A phenylalanine, set among acidic side chains on a largely helical surface, distinguished the site on exodeoxyribonuclease VIII from Pseudomonadota against which a series of nanobody (VHH) variants was ranked.

Target sequence: MKNKAVRQYHLADHRNRVEAAINSLPNPGDPEAAESFAKAEGVLNTAKRYLGDELYDQFRITLDDMKPEYVG

Starting nanobody: EVQLVESGGGLVQPGGSLTLSCAASGFKFRYYTMAWYRQAPGKKRELVAGINKRGSTDYMDSVKGRFTISRDNAKNSVYLQMNSLRAEDTAVYYCAAALSSRPPSLAGYPYWGQGTLVTVSS

Computed backbone of the complex, before any changes:
């Protein structure tokens, strides 16, 4: 019971961190674009154990779709 | 700050049409899956239509052929064209957004608008 509420808080907190990192990315052509993208990937990796497989996979697919524009 | 603002709701007769709009701000809209949900009094909130970043759409069975979801990435907006409206379409309609390549379940949408009321009545 109480563990469900704590897990829901941590899931929401880490979801917000991942989304903030992505929404704060510069434009793909900017000098810091690749470094900022790598930091966003790091935020997702750190969040993995809190997000669960389904939400993690959705974010991973989204970052993979973005990556050619940022790193490519 | 993420904002979703619905508009276009109103009173319409059966068989009529309405276009709902949802204006988005505060996030990288073109990478988000967008959806319309609806909720009638005393009912569960249900998915009406979704559209992913690539424009692929999905609809609940009861609205297929009558409703069309679309997006305009230049205007950060998503739309729901509702035709052949029925009394059972009466509900508050909500715009929802998730950073996802696939539409998530209801609980997977962190961002919601305030809703716009659609009433279909004689």
């Amino acid at each position: 019971m109480k563990n469900k509420a704590v897990r829901q808080y941590h899931l929401a907190d880490h979801r917000n961190r991942v989304e903030a990192a992505i929404n704060s990315l510069p434009n793909p052509g900017d000098p810091e674009a690749a470094e900022s993208f790598a930091k966003a990937e790091g935020v997702l990796n750190t969040a993995k154990r809190y997000l669960g497989d389904e939400l993690y996979d959705q974010f991973r697919i989204t970052l993979d779709d973005m990556k050619p524009e940022y790193v490519g | 700050e993420v904002q979703l603002v619905e508009s276009g709701g109103g009173l319409v007769q059966p068989g009529g049409s309405l276009t709902l709009s949802c204006a988005a701000s505060g996030f990288k809209f073109r990478y988000y899956t967008m959806a319309w949900y609806r909720q009638a009094p005393g009912k569960k909130r249900e998915l009406v239509a979704g559209i992913n970043k690539r424009g692929s759409t999905d609809y609940m069975d009861s609205v297929k052929g009558r409703f069309t979801i679309s997006r305009d990435n230049a205007k950060n907006s998503v739309y729901l064209q509702m035709n052949s409206l029925r009394a059972e379409d009466t509900a508050v309609y909500y715009c929802a957004a998730a950073l996802s390549s696939r539409p998530p379940s209801l609980a997977g949408y962190p961002y919601w608008g305030q809703g716009t009321l659609v009433t279909v009545s004689s």

All structures and binding effects described here were computed, not measured. Residues were numbered sequentially along each chain, without an antibody numbering scheme. Every substitution was made in the nanobody, and each variant was compared with its parent, the best design up to that point.

## Round 1: K28R/K53R

In CDR1, K28 lay against target N23 and L25, while K53 in CDR2 formed a salt bridge with target D65. The K28R/K53R variant was predicted to outperform the start and became the parent. R28 added a hydrogen bond to target N27, and R53 bridged both D65 and E69. Arginine's broad guanidinium group plausibly suited this acidic pair, although neither substitution was tested alone.

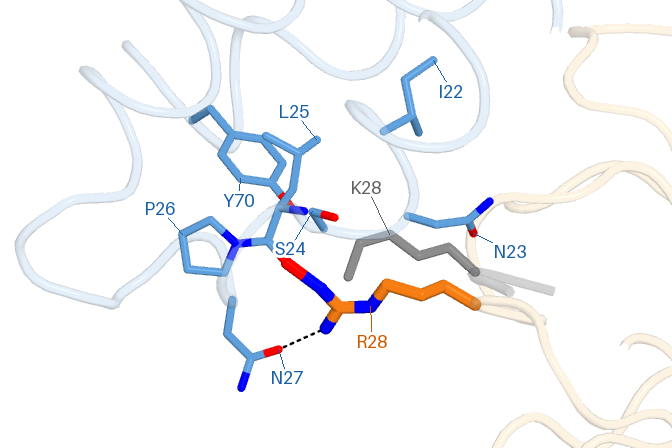
K28R near target N23, L25 and N27, with the old side chain gray, the new one orange and target residues blue. Each close-up shows one of several predicted models, with close polar atoms joined by dashes; some don't hold up in repeat predictions, and the text doesn't count them.

## Round 2: R30I/Y32H/S101L

R30 only grazed target P28 and E69, its CDR1 neighbor Y32 hydrogen-bonded to target E19 and N23, and S101 in CDR3 brushed target I61 and T62. The predicted outcome of R30I/Y32H/S101L was a large gain, and all three were carried forward. I30 made no lasting contact, H32 bonded to and rested on E19, and L101 packed against I61 and D65. Binder P110 and Y111 also gained contacts with E19. Leucine probably contributed by covering nonpolar surface that serine had left open.

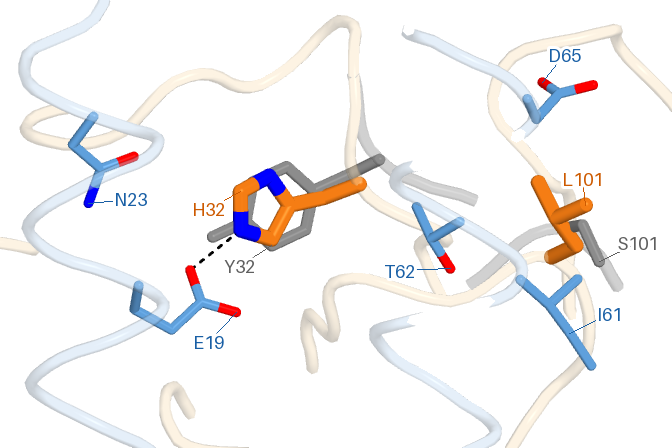
Y32H and S101L with target E19, N23, I61, T62 and D65.

## Round 3: P104E/P110S

Within CDR3, P104 rested on target Q58, and P110 on target R15 and E19. With P104E/P110S introduced, predicted affinity fell sharply. S110 hydrogen-bonded to R15 and E19, but E104 found no stable partner and binder H32 let go of E19. Removing the rigid prolines may have loosened the loop.

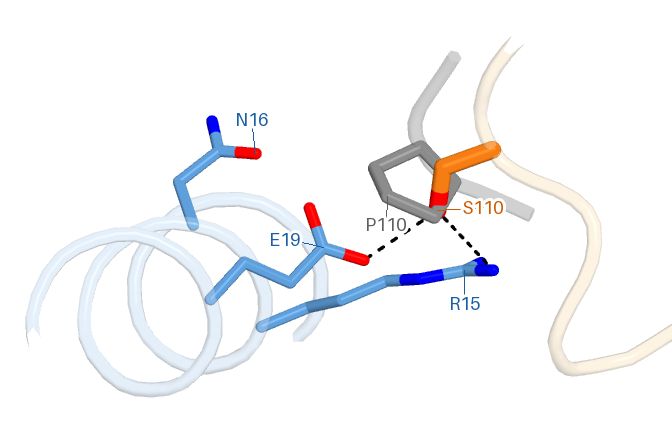
P110S beside target R15, N16 and E19.

## Round 4: P104H/Y111N

The parent's P104 contacted target Q58, and Y111, later in CDR3, hydrogen-bonded to target E19 and N23. Modelling suggested that P104H/Y111N left affinity far lower than before. Neither new residue held a contact, and binder H32 again lost E19. Asparagine was probably too short to reach the tyrosine's partners.

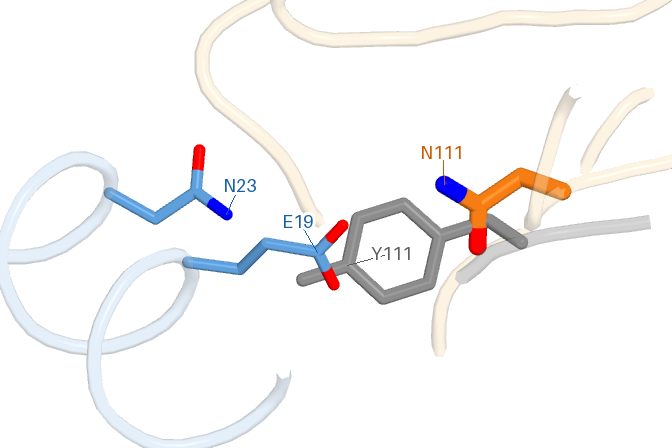
Y111N beside target E19 and N23.

## Round 5: Y31F/L99P/A107V

Y31 in CDR1 touched target M66 and Y70. In CDR3, L99 sat against target I22, F59 and T62, and A107 had a backbone hydrogen bond with target R15. In this binder, Y31F/L99P/A107V greatly reduced predicted binding. No reliable complex emerged, so new contacts could not be assigned. Proline may have both distorted the backbone and removed leucine's hydrophobic packing.

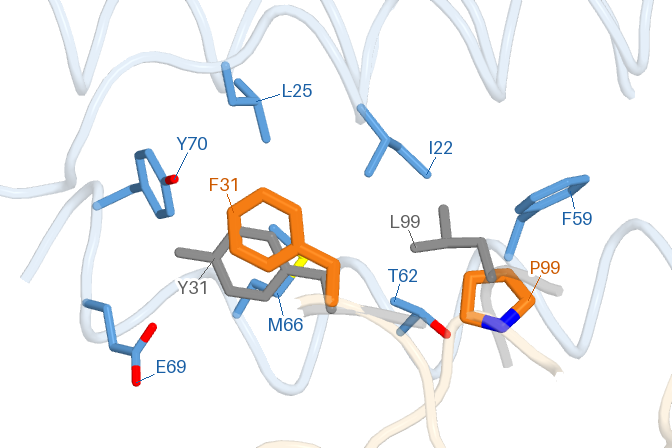
L99P and Y31F among target I22, F59, T62, M66 and Y70.

## Round 6: S105Y/G108L

Along CDR3, S105 lay just within reach of target E54, as G108 did of target R15, L55 and Q58. Against S105Y/G108L, the parent was predicted to remain the better binder. Y105 had no persistent contact and L108 only skimmed E54 and Q58, while the bonds from binder A107 to R15 and binder Y111 to target N23 disappeared. The extra bulk apparently shifted the loop without adding useful packing.

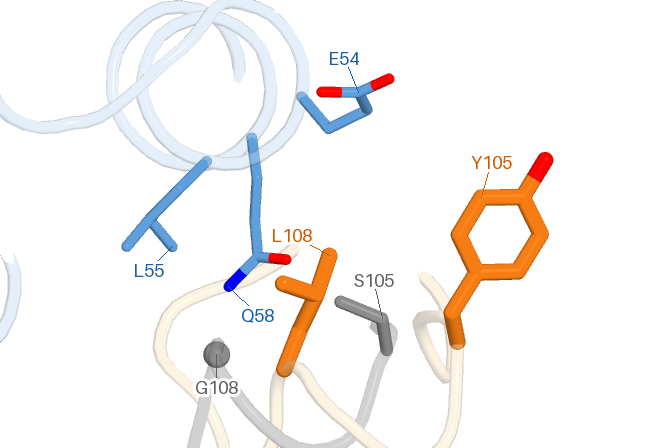
G108L and S105Y near target E54, L55 and Q58.

## Round 7: Y31L/L101S

Y31 lay on target M66 and hydrogen-bonded to target Y70, while L101 covered target I61 and D65. Relative to the parent, the computed outcome of Y31L/L101S was a loss. L31 kept only M66, and S101 scarcely reached I61 and T62. Lost packing at position 101 was a plausible cause, though this round did not separate the substitutions.

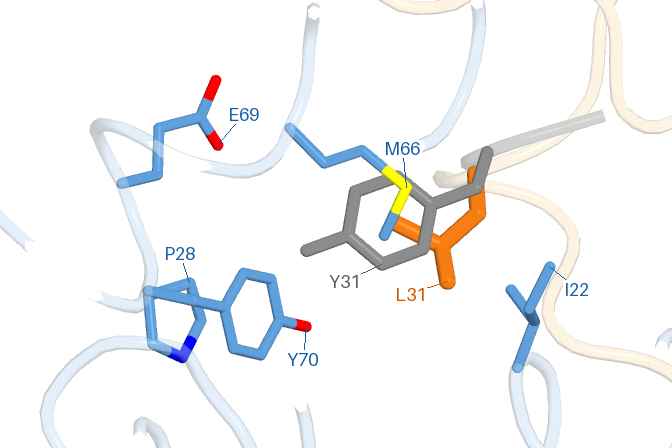
Y31L near target M66, E69 and Y70.

## Round 8: L101G/P110K

L101 met target I61 and D65, and P110 met target R15 and E19. Once L101G/P110K was introduced, modelled affinity dropped steeply, and the nanobody could not be placed with confidence. Glycine offered no side chain for packing, and lysine may have been repelled by R15.

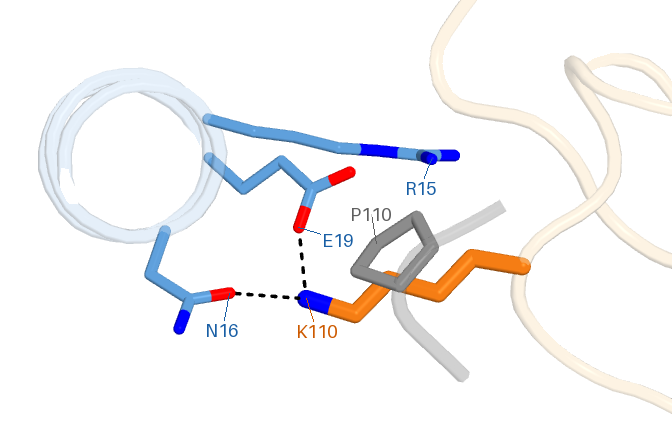
P110K with target R15, N16 and E19.

## Round 9: R54N/P104L

R54 in CDR2 formed a salt bridge with target D65, and P104 leaned on target Q58. The predictions put affinity after R54N/P104L far below the parent's. The binding geometry was uncertain, but losing a positive charge beside D65, proline's restraint on CDR3, or both could have been responsible.

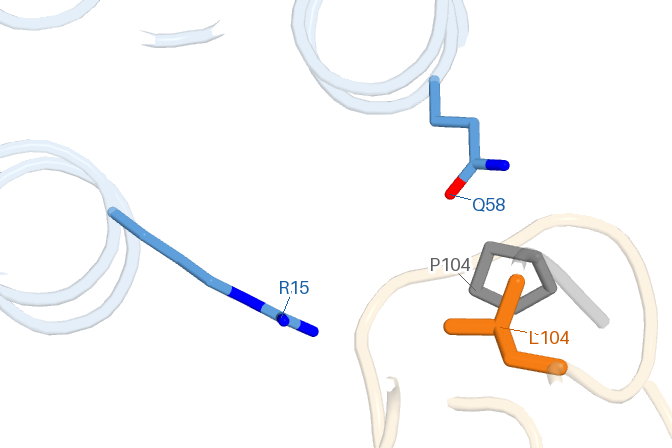
P104L with target R15 and Q58.

## Round 10: R28K/Y31L

R28 engaged target N23 and the L25 backbone, and Y31 engaged target M66 and Y70. Here R28K/Y31L boosted predicted binding, and the variant became the parent. K28 preserved the arginine's contacts, while L31 kept M66 and gave up Y70. Elsewhere, binder R54 gained a salt bridge to target E69, and binder L101 gained packing on target T62. Since Y31L had also appeared in round 7, the different result probably reflected the retained L101, the lysine at position 28, or both.

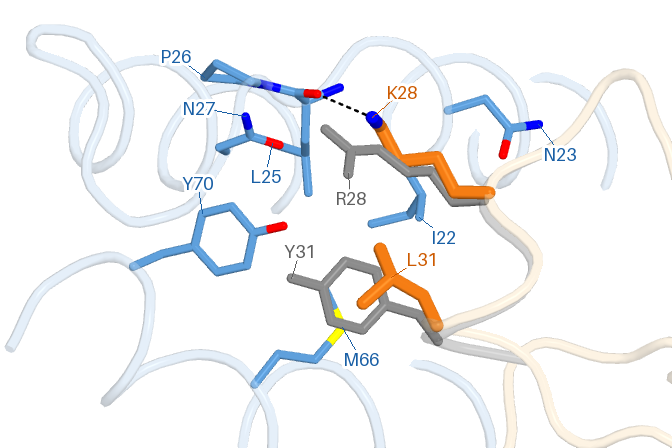
R28K and Y31L with target N23, L25, M66 and Y70.

## Round 11: S100N/Y111N

S100 in CDR3 abutted target Q58, and Y111 bonded to target E19 and N23. With S100N/Y111N as the alternative, the parent was expected to be much the better binder. The variant had no dependable bound orientation. As in round 4, shortening Y111 may have cost its hydrogen bonds, and N100 may also have crowded the target helix.

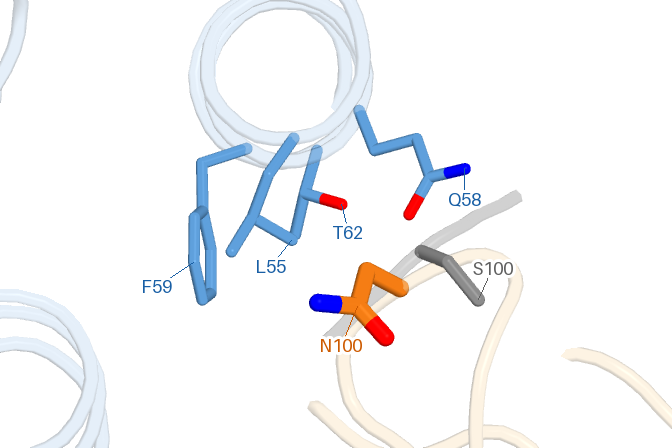
S100N among target L55, Q58, F59 and T62.

## Round 12: R53A/L101Y/S105N

R53 paired with target D65 and E69, L101 lay across target I61, T62 and D65, and S105 now hydrogen-bonded to target E54. The predicted result of R53A/L101Y/S105N was a heavy loss, with no trustworthy structure to inspect. Alanine could not form salt bridges, and tyrosine may have been too large for the leucine's place.

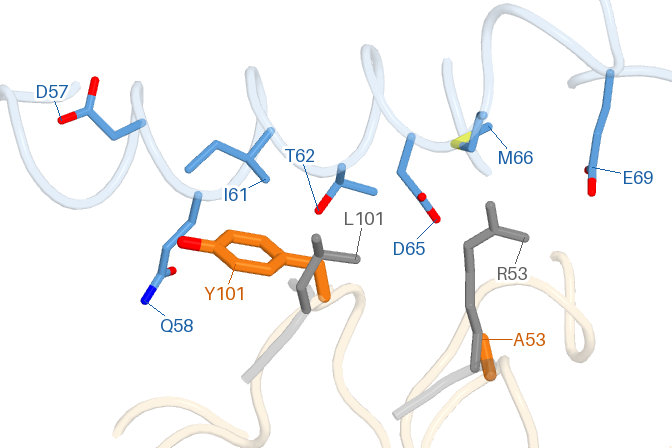
L101Y and R53A near target I61, T62, D65 and E69.

## Round 13: R53Y/A107D

Besides its salt bridges, R53 packed against target M66, while A107 had its backbone bond with target R15. With R53Y/A107D in place, computed affinity fell greatly and the interface was left undefined. Removing a positive charge while adding a negative one probably suited this acidic surface poorly.

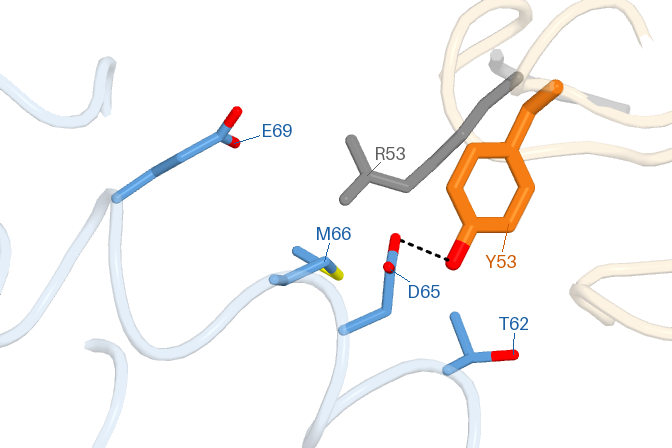
R53Y beside target T62, D65, M66 and E69.

## Round 14: K28Y/R53Y/R54N

K28 bonded to target N23 and L25, and both R53 and R54 paired with target D65 and E69. Modelling indicated that K28Y/R53Y/R54N left affinity much lower, without a credible binding mode. The likeliest explanation was the removal of the CDR2 charges that complemented the acidic pair.

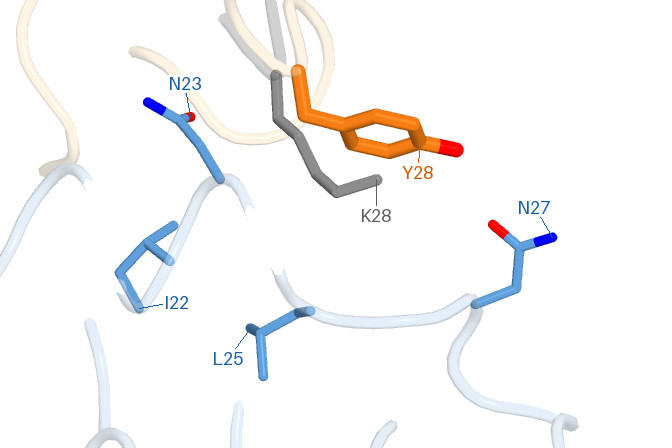
K28Y, laid onto the earlier design's pose, near target I22, N23, L25 and N27.

## Round 15: H32Y/L101G

H32 held target E19, and L101 covered target I61, T62 and D65. In this background, H32Y/L101G severely reduced predicted binding, and no contacts could be assigned reliably. As in round 8, glycine may have sacrificed packing and made CDR3 too flexible; the share due to Y32 was unknown.

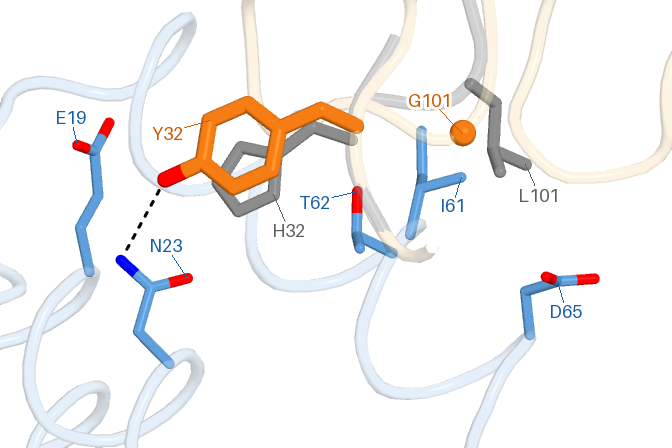
L101G and H32Y with target E19, N23, I61, T62 and D65.

## Round 16: K28W/L31F

K28 contacted target N23 and L25, and L31 rested on target M66. The parent was predicted to outperform K28W/L31F by a wide margin. The variant's placement was uncertain, so contacts offered no explanation. Because position 31 had earlier accommodated tyrosine, ring size there seemed a weaker suspect than tryptophan at position 28.

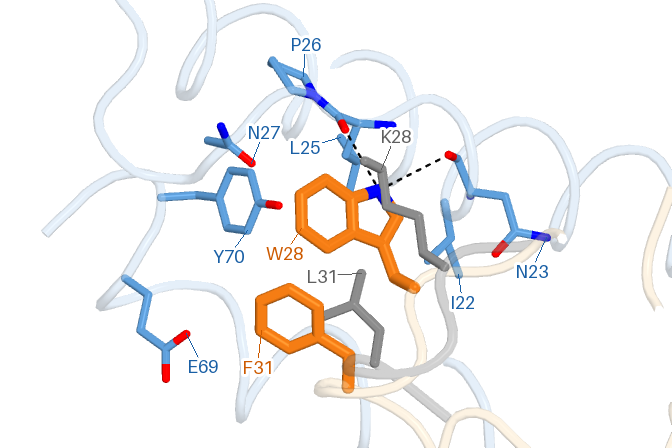
K28W and L31F near target N23, L25, E69 and Y70.

## Round 17: S105P/A107S

S105 hydrogen-bonded to target E54, and A107 had a backbone bond with target R15. Compared with the parent, the modelled outcome of S105P/A107S was a loss. S107 kept the R15 bond, but P105 merely rested against E54. Binder L99, S100 and P104 all lost target Q58, despite new backbone bonds elsewhere, suggesting that proline had reshaped the loop.

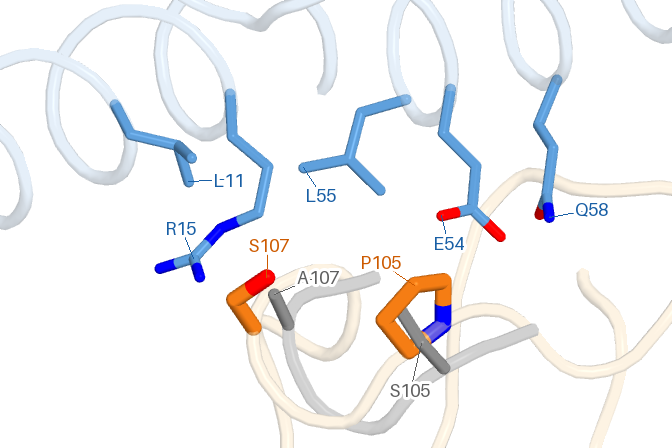
A107S and S105P with target R15, E54, L55 and Q58.

## Round 18: R54D/L99P

R54 bridged target D65 and E69, while L99 packed against target I22, F59 and T62 and made a backbone bond with Q58. On introduction of R54D/L99P, predicted affinity plunged, and no convincing complex formed. Aspartate was probably repelled by the acidic pair, and proline may have disrupted the hydrophobic contact, as proposed for round 5.

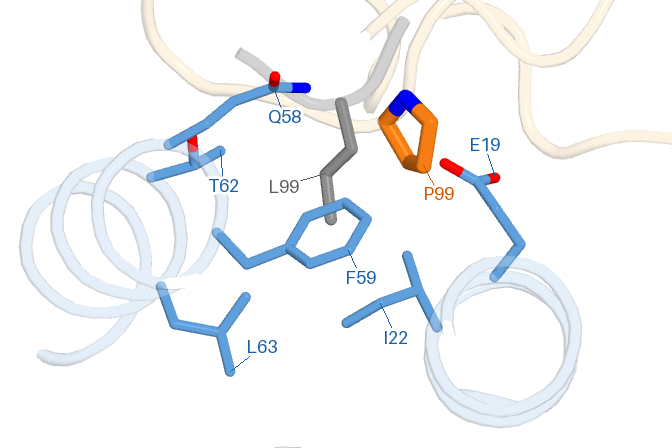
L99P, laid onto the earlier design's pose, among target I22, Q58, F59 and T62.

## The best design and what the target favored

The round 10 variant ranked highest and was predicted to bind far better than the start, with a confidently modelled interface. It differed from the start by R30I/Y31L/Y32H/K53R/S101L.

Final nanobody: EVQLVESGGGLVQPGGSLTLSCAASGFKFILHTMAWYRQAPGKKRELVAGINRRGSTDYMDSVKGRFTISRDNAKNSVYLQMNSLRAEDTAVYYCAAALSLRPPSLAGYPYWGQGTLVTVSS

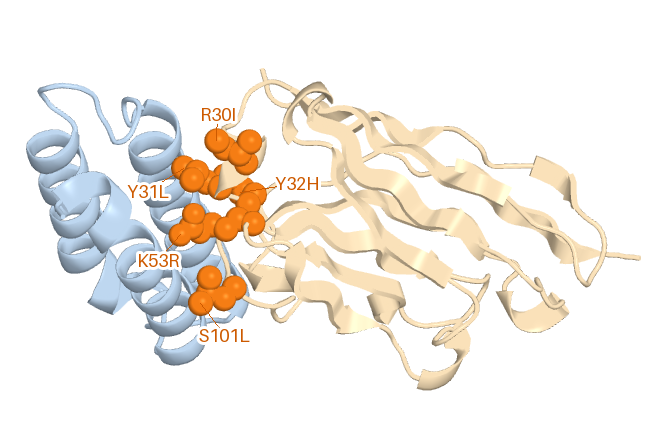
The whole final complex, with the target pale blue, the binder pale orange and side chains that differ from the start as orange spheres.

Because substitutions always came in groups, preferences at single positions remained inferences. The predictions favored aliphatic packing, with binder L99 on target I22, F59 and T62, binder L101 on target I61, T62 and D65, and binder L31 on target M66. Alongside these, they favored arginines at binder positions 53 and 54 facing target D65 and E69. Target E19 was best served by rings able to both pack and hydrogen-bond, namely binder H32 and Y111, while lysine or arginine at position 28 suited target N23 and L25. In the rest of CDR3, the predictions favored keeping P104 and P110, with small residues at 100, 105, 107 and 108 against target R15, E54 and Q58.

Features to avoid, as seen in variants predicted to bind less well, were neutral or acidic replacements for the CDR2 arginines, proline at 99 or 105, glycine, serine or tyrosine at 101, aromatics at 28, asparagine at 111, and added bulk at the small CDR3 positions.